Antibody variants against the iron-sulfur cluster insertion protein ErpA

Our target was ErpA from Syntrophus, possibly one domain of it: MMILDVTEKADAAIRQFLENRTGSSTIRILRQNALGPGLAMVIDEPGEKDLTVTVRNIVFAINRDLLNKARPIRIDFVEYGGRKGFLLTSSLPTGGCG

We began with this antibody Fv: VH: QVQLQESGPGLVKPSETLSLTCTVSGFSVSKGDWHWVRQAPGKGLEWLGVIYRNGDTKYNTPFTSRLTISVDTSKNQFSLKLSSVTAADTAVYYCAREMGSGSLHWGQGTLVTVSS VL: EIVLTQSPDFQSVTPKEKVTITCRASQSIIYNLHWYQQKPDQSPKLLIKHGFILMSGIPSRFSGSGSGTDFTLTINSLEAEDAATYYCQQAFNGLVTFGQGTKLEIK

Structure prediction before any mutation:
């Protein structure tokens, strides 16, 4: 069962984002606000309690407890009305505690 | 855990080359990306450049003709040479390690004064 | 080159008040902005990475927010020891830039 679904558009955007870095790069997925469903994607080292998932040779890291609550997580890259950005969606409850 | 210590002469004459060394403890210099940053007295932080673990360098534009950053793996050190210095190069010089986030882990800094 | 512009350059603040410092990037850096505190004669100390992640050992009165181009550092209930200069920093494209700094003084 897939726990992290990274679209082809998101994969391409992440690779372009990483192309100027020479060191080991992990994409860390973090909860932006403990009360909401918002997830953030950053380049960082895995945390002590993170699990790592490799998708198309890109390493993603996420806290084990967060992953259990948020899975499945989908990462897409969207272009709409001249704006571009990553869209992270998950199973986290909207408007409440997860 | 990782410690960075700058060393070198505190006084350099105008037109000469400023040479500093950063000694790395608790981490292999060959596995990191290493920066130099300076701060003139009472002024802000100014990035000078980086040497990546693959040996490539990037220098801040004003310094491209004067700056060399290098690594000595046998001594676990990296170094800065800044040629043709003037009084404007008087500053505290910091070495730093780039963390996975792109934030910096800093050394203690060393003051270099450029004066006749 | 990604330019970081801080506001204000200087602020004199009464203890226990809330302080807000902003950093604006000339282009989107997503979350790749870091905040440092520098006290006189010391090297910079990392407070917050990626705009909102408080570093271990940093008091909870410090917080950060923002993404894209607009970032904010907040000190809730200022302490005397927080008198320092604060810098934002990015390395989004592999080059490092700093904001010009914000100096906080205690009234």

The site on ErpA took in helical F17 and N20, strand residues L30, R31, A40 to I43 and F86, and loop residues R21, T22, Q32, D44 and E45. Antibody residues carry the label HC or LC, for heavy or light chain, and unlabelled residues are ErpA's. Numbering is sequential along each chain. Every structure and every effect on binding came from computational prediction, and none was measured.

1. The first candidate carried HC Y52R/G100A, and predicted binding was improved. HC 52, in CDR-H2, rested against T22 as either tyrosine or arginine. In CDR-H3, glycine had only grazed the target, whereas HC A100 sat against D44 and E45 and made a backbone hydrogen bond to R21. The added methyl may have filled a small gap, though neither swap was tested alone. Both were carried forward.

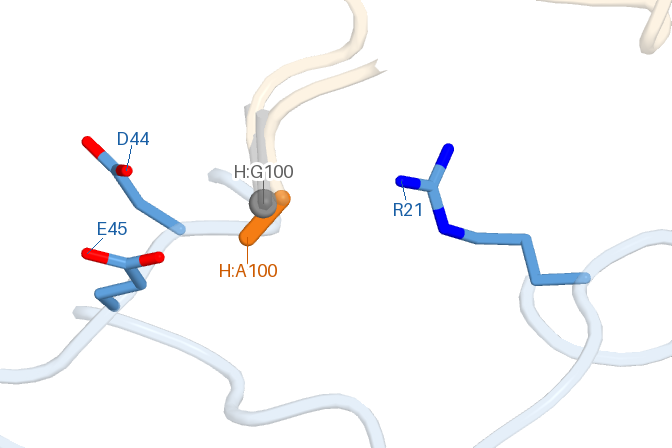
HC G100A, with the old residue in gray, the new side chain in orange and ErpA's R21, D44 and E45 in blue. These views use one predicted model apiece and draw its polar contacts as dashes; the text follows the consensus of the predictions, so the two can differ.

2. Next came LC H50Y, in CDR-L2, which sharply reduced predicted binding. The histidine had lain against V42 and D44 and hydrogen-bonded to the backbone of I43. With tyrosine, the complex could not be modelled reliably, so we could only suspect that the larger ring did not fit. The histidine stayed.

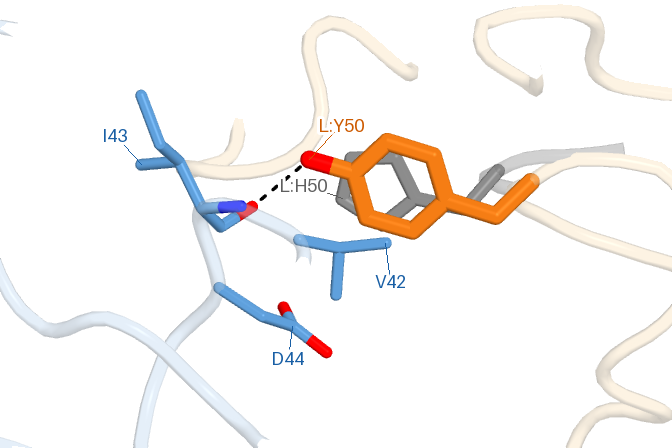
LC H50Y, shown with ErpA's V42, I43 and D44.

3. With HC R53K and LC I30F, predicted binding improved. In CDR-L1, isoleucine had just brushed F17, while phenylalanine met both F17 and F86, plausibly because a broad ring suited this aromatic patch. The CDR-H2 swap exchanged contact with G23 for a faint touch on T22, and its share of the gain was unknown. At D44, LC H50 gained a hydrogen bond and LC K49 lost its close packing. This became the best design so far.

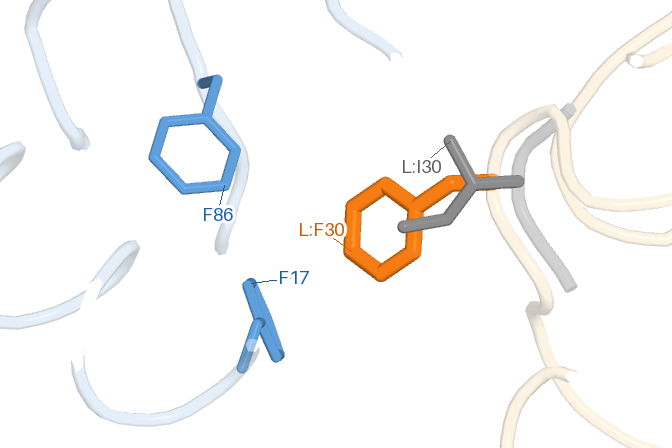
LC I30F beside ErpA's F17 and F86.

4. HC R52Y was paired with LC F52L, and predicted binding was greatly reduced. The arginine had touched T22, and the CDR-L2 phenylalanine had covered L30, Q32 and A40. No dependable model of the new complex emerged. Leucine may have been too small for that surface, but the two effects could not be separated, and neither swap was kept.

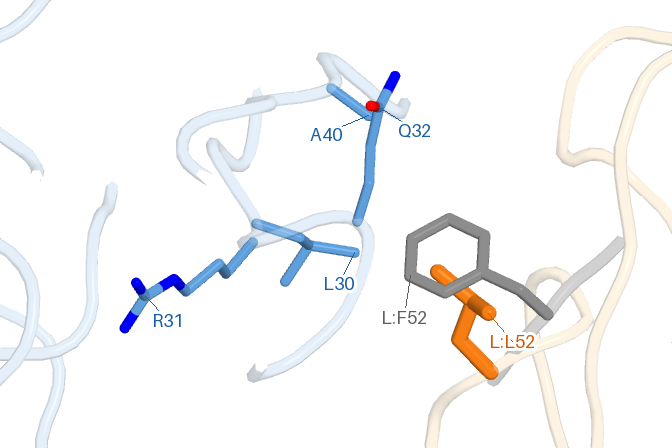
LC F52L with ErpA's L30, R31, Q32 and A40.

5. LC Y31V, in CDR-L1, brought a large reduction in predicted binding. Tyrosine had done two jobs, hydrogen-bonding to Q32 and lying across A40 and V42. Valine, short and without a hydroxyl, only skimmed M41 and V42, and LC H50 also lost its hydrogen bond to D44. Those losses probably explained the drop, and tyrosine remained.

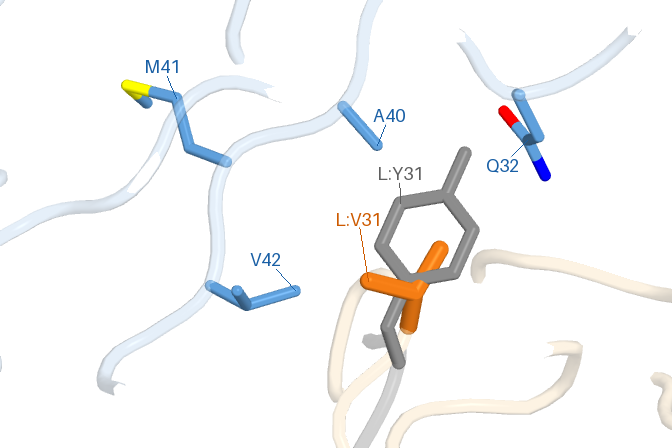
LC Y31V near ErpA's Q32, A40, M41 and V42.

6. This candidate combined HC S101N with LC K49H, and predicted binding was much reduced. The CDR-H3 serine had made only glancing contact with R21, I43 and D44, while the framework lysine had formed a salt bridge with D44. Histidine, shorter and mostly neutral, would be a poor substitute in that pairing. The new model was too uncertain to confirm this or to clear the asparagine, and both swaps were dropped.

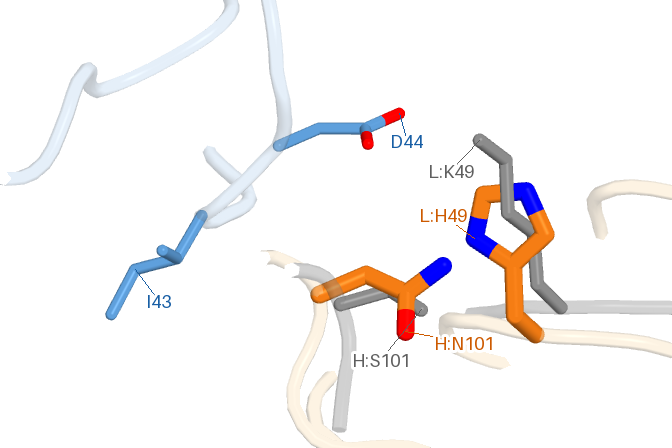
HC S101N and LC K49H with ErpA's I43 and D44.

7. For LC Y31H/F52L, predicted binding was strongly reduced. Histidine kept contact with A40 and V42 but lacked the hydrogen bond to Q32. Leucine hardly reached L30, R31 and Q32, and no longer met A40. Together they seemed to loosen the fit around Q32, so the pair was set aside.

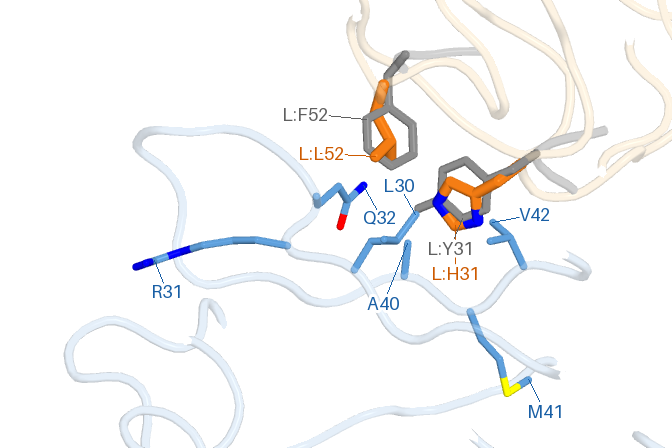
LC Y31H/F52L facing ErpA's L30 to Q32 and A40 to V42.

8. LC I53V shortened a CDR-L2 side chain by one carbon, and predicted binding was improved. Isoleucine had leaned on L30, which valine scarcely reached, and LC H50 lost its hydrogen bond to the I43 backbone. The contacts did not explain the gain. Valine joined the best design so far.

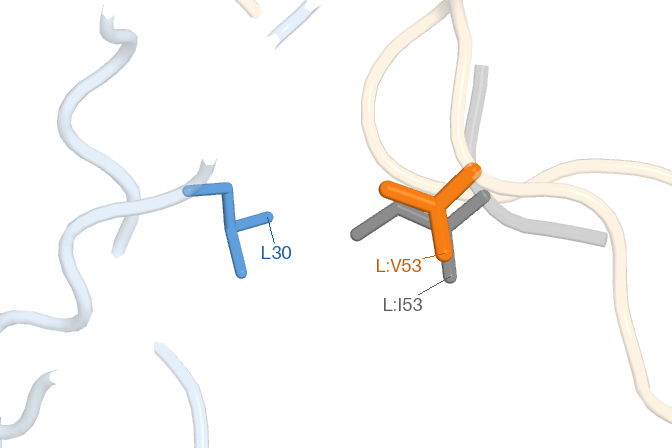
LC I53V next to ErpA's L30.

9. Then came HC A100S with LC F30I, which markedly reduced predicted binding. Serine sat against D44 and E45 just as alanine had. Isoleucine held F17 but gave up F86, and HC R52 lost its contact with T22. Thinner coverage of the aromatic patch was a plausible cause, although the added hydroxyl could have contributed. Neither swap went forward.

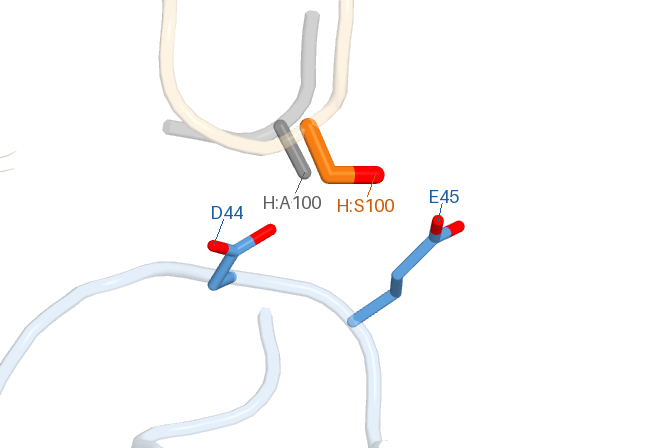
HC A100S alongside ErpA's D44 and E45.

10. With LC Y31Q/K49Y, predicted binding was steeply reduced. Glutamine retained only the contact with A40, and the new tyrosine found no consistent partner. D44 thus lost its salt bridge, as well as its hydrogen bond from LC H50. New contacts elsewhere, including a salt bridge from HC E98 to R21, apparently did not compensate, and the candidate was dropped.

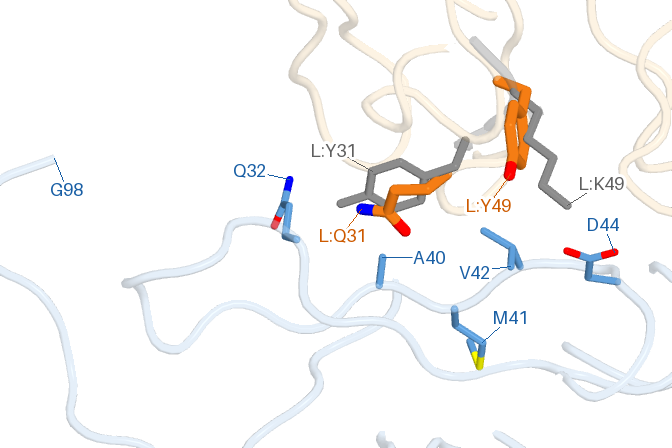
LC Y31Q/K49Y with ErpA residues including Q32, A40, V42 and D44.

11. LC V53I/F92G left predicted binding greatly reduced. Isoleucine regained L30, but in CDR-L3 the ring that had lain against F17 was gone, and glycine merely brushed N20 and R21. Hydrogen bonds appeared elsewhere, while LC H50 lost its packing against D44. Removing the ring probably hurt, though isoleucine had already fared worse than valine on its own. The best design so far stood.

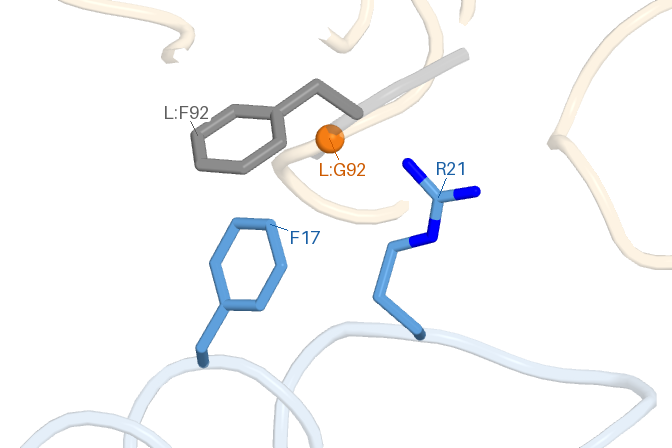
LC F92G with ErpA's F17 and R21.

12. HC R52Q together with LC K49R reduced predicted binding. Glutamine still touched T22, and the new arginine preserved the salt bridge to D44. However, it also brought its positive charge close to ErpA's R28, and the hydrogen bond from LC H50 shifted from D44 to the I43 backbone. Repulsion was a reasonable suspect, though the swaps were not separated. Both were discarded.

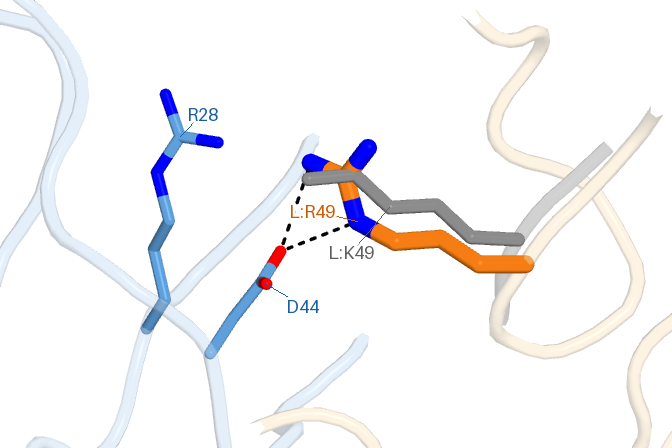
LC K49R with ErpA's R28 and D44.

13. LC H50Y was tried in the updated background, where predicted binding was sharply reduced. By now the histidine touched V42 and D44 and hydrogen-bonded to the latter. Tyrosine again gave no trustworthy structure, which suggested that the mismatch persisted despite the intervening swaps. Histidine was retained.

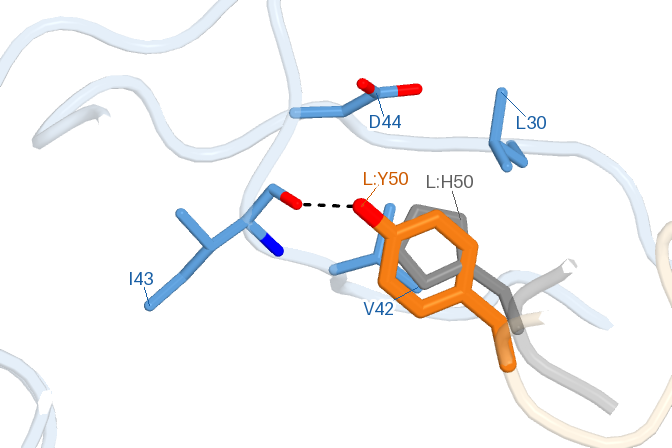
LC H50Y among ErpA's L30, V42, I43 and D44.

14. The combination of HC D33S and LC H50M gave a large reduction in predicted binding. In CDR-H1, serine hydrogen-bonded to T22, which aspartate had only grazed. Methionine settled against V42 and I43 but lost the histidine's interactions with D44. Those may have mattered more than the gains, which included backbone hydrogen bonds from CDR-H3 to R21, although the serine's effect was not isolated. Neither swap stayed.

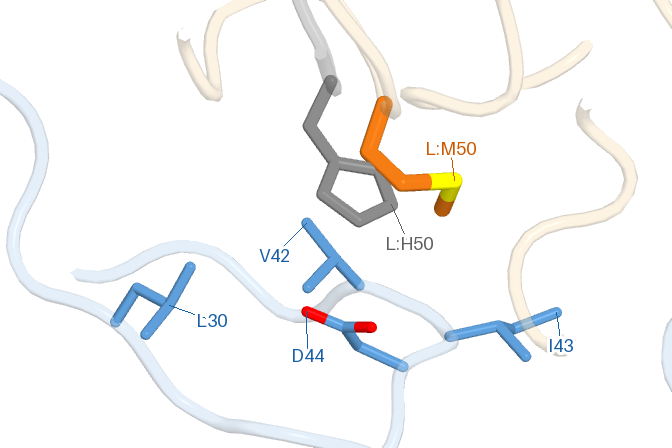
LC H50M with ErpA's L30, V42, I43 and D44.

15. LC Y31V, now alongside LC V53, strongly reduced predicted binding. The hydrogen bond to Q32 disappeared, close contacts with Q32, A40 and V42 became marginal, and LC H50 no longer sat against D44. Valine again appeared too short for the job and was not kept.

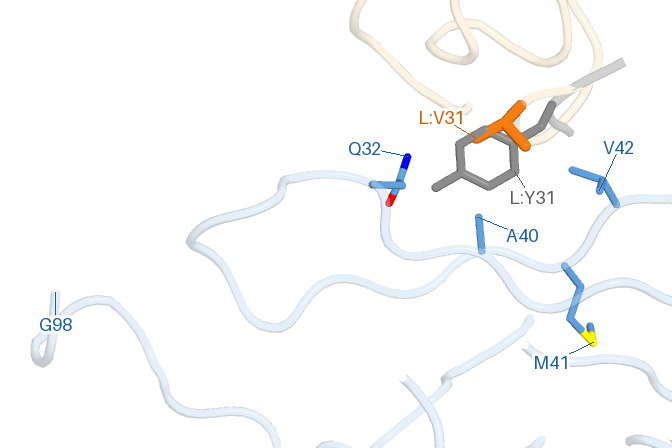
LC Y31V with ErpA residues including Q32, A40, M41 and V42.

The best design overall was candidate 8, carrying HC Y52R/R53K/G100A and LC I30F/I53V, with predicted binding greatly improved over the start. Its sequence was: VH: QVQLQESGPGLVKPSETLSLTCTVSGFSVSKGDWHWVRQAPGKGLEWLGVIRKNGDTKYNTPFTSRLTISVDTSKNQFSLKLSSVTAADTAVYYCAREMASGSLHWGQGTLVTVSS VL: EIVLTQSPDFQSVTPKEKVTITCRASQSIFYNLHWYQQKPDQSPKLLIKHGFVLMSGIPSRFSGSGSGTDFTLTINSLEAEDAATYYCQQAFNGLVTFGQGTKLEIK

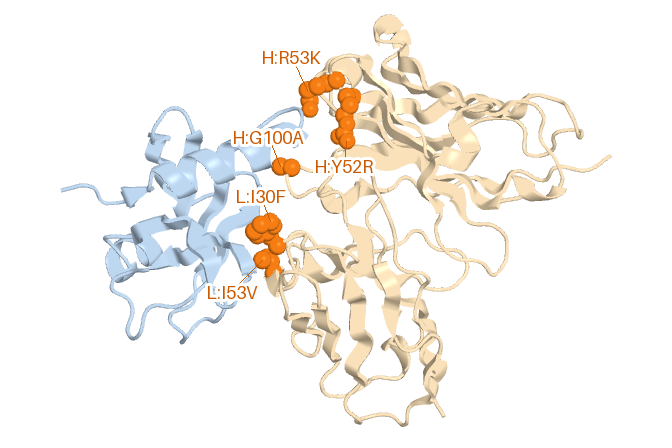
The final complex, with ErpA in pale blue, the antibody in pale orange and side chains that differ from the start as orange spheres.

So what did ErpA want from a binder? The predictions favored an interface carried mainly by light-chain rings. Phenylalanines at LC 30 and LC 92 met F17, with the former also reaching F86, and LC F52 covered L30, Q32 and A40. The clearest evidence, from single swaps, supported LC Y31 and LC H50, whose rings combined close contact with hydrogen bonds to Q32 and D44 respectively.

Around the acidic loop, the favored designs had lysine at LC 49 to pair with D44 and a small alanine at HC 100 against D44 and E45, with HC R52 at T22, though these preferences came from paired swaps. At LC 53, valine was preferred to isoleucine despite making less contact. The predictions argued against shrinking the aromatic side chains, putting tyrosine or methionine at LC 50, giving up the salt bridge to D44, or bringing positive charge close to R28.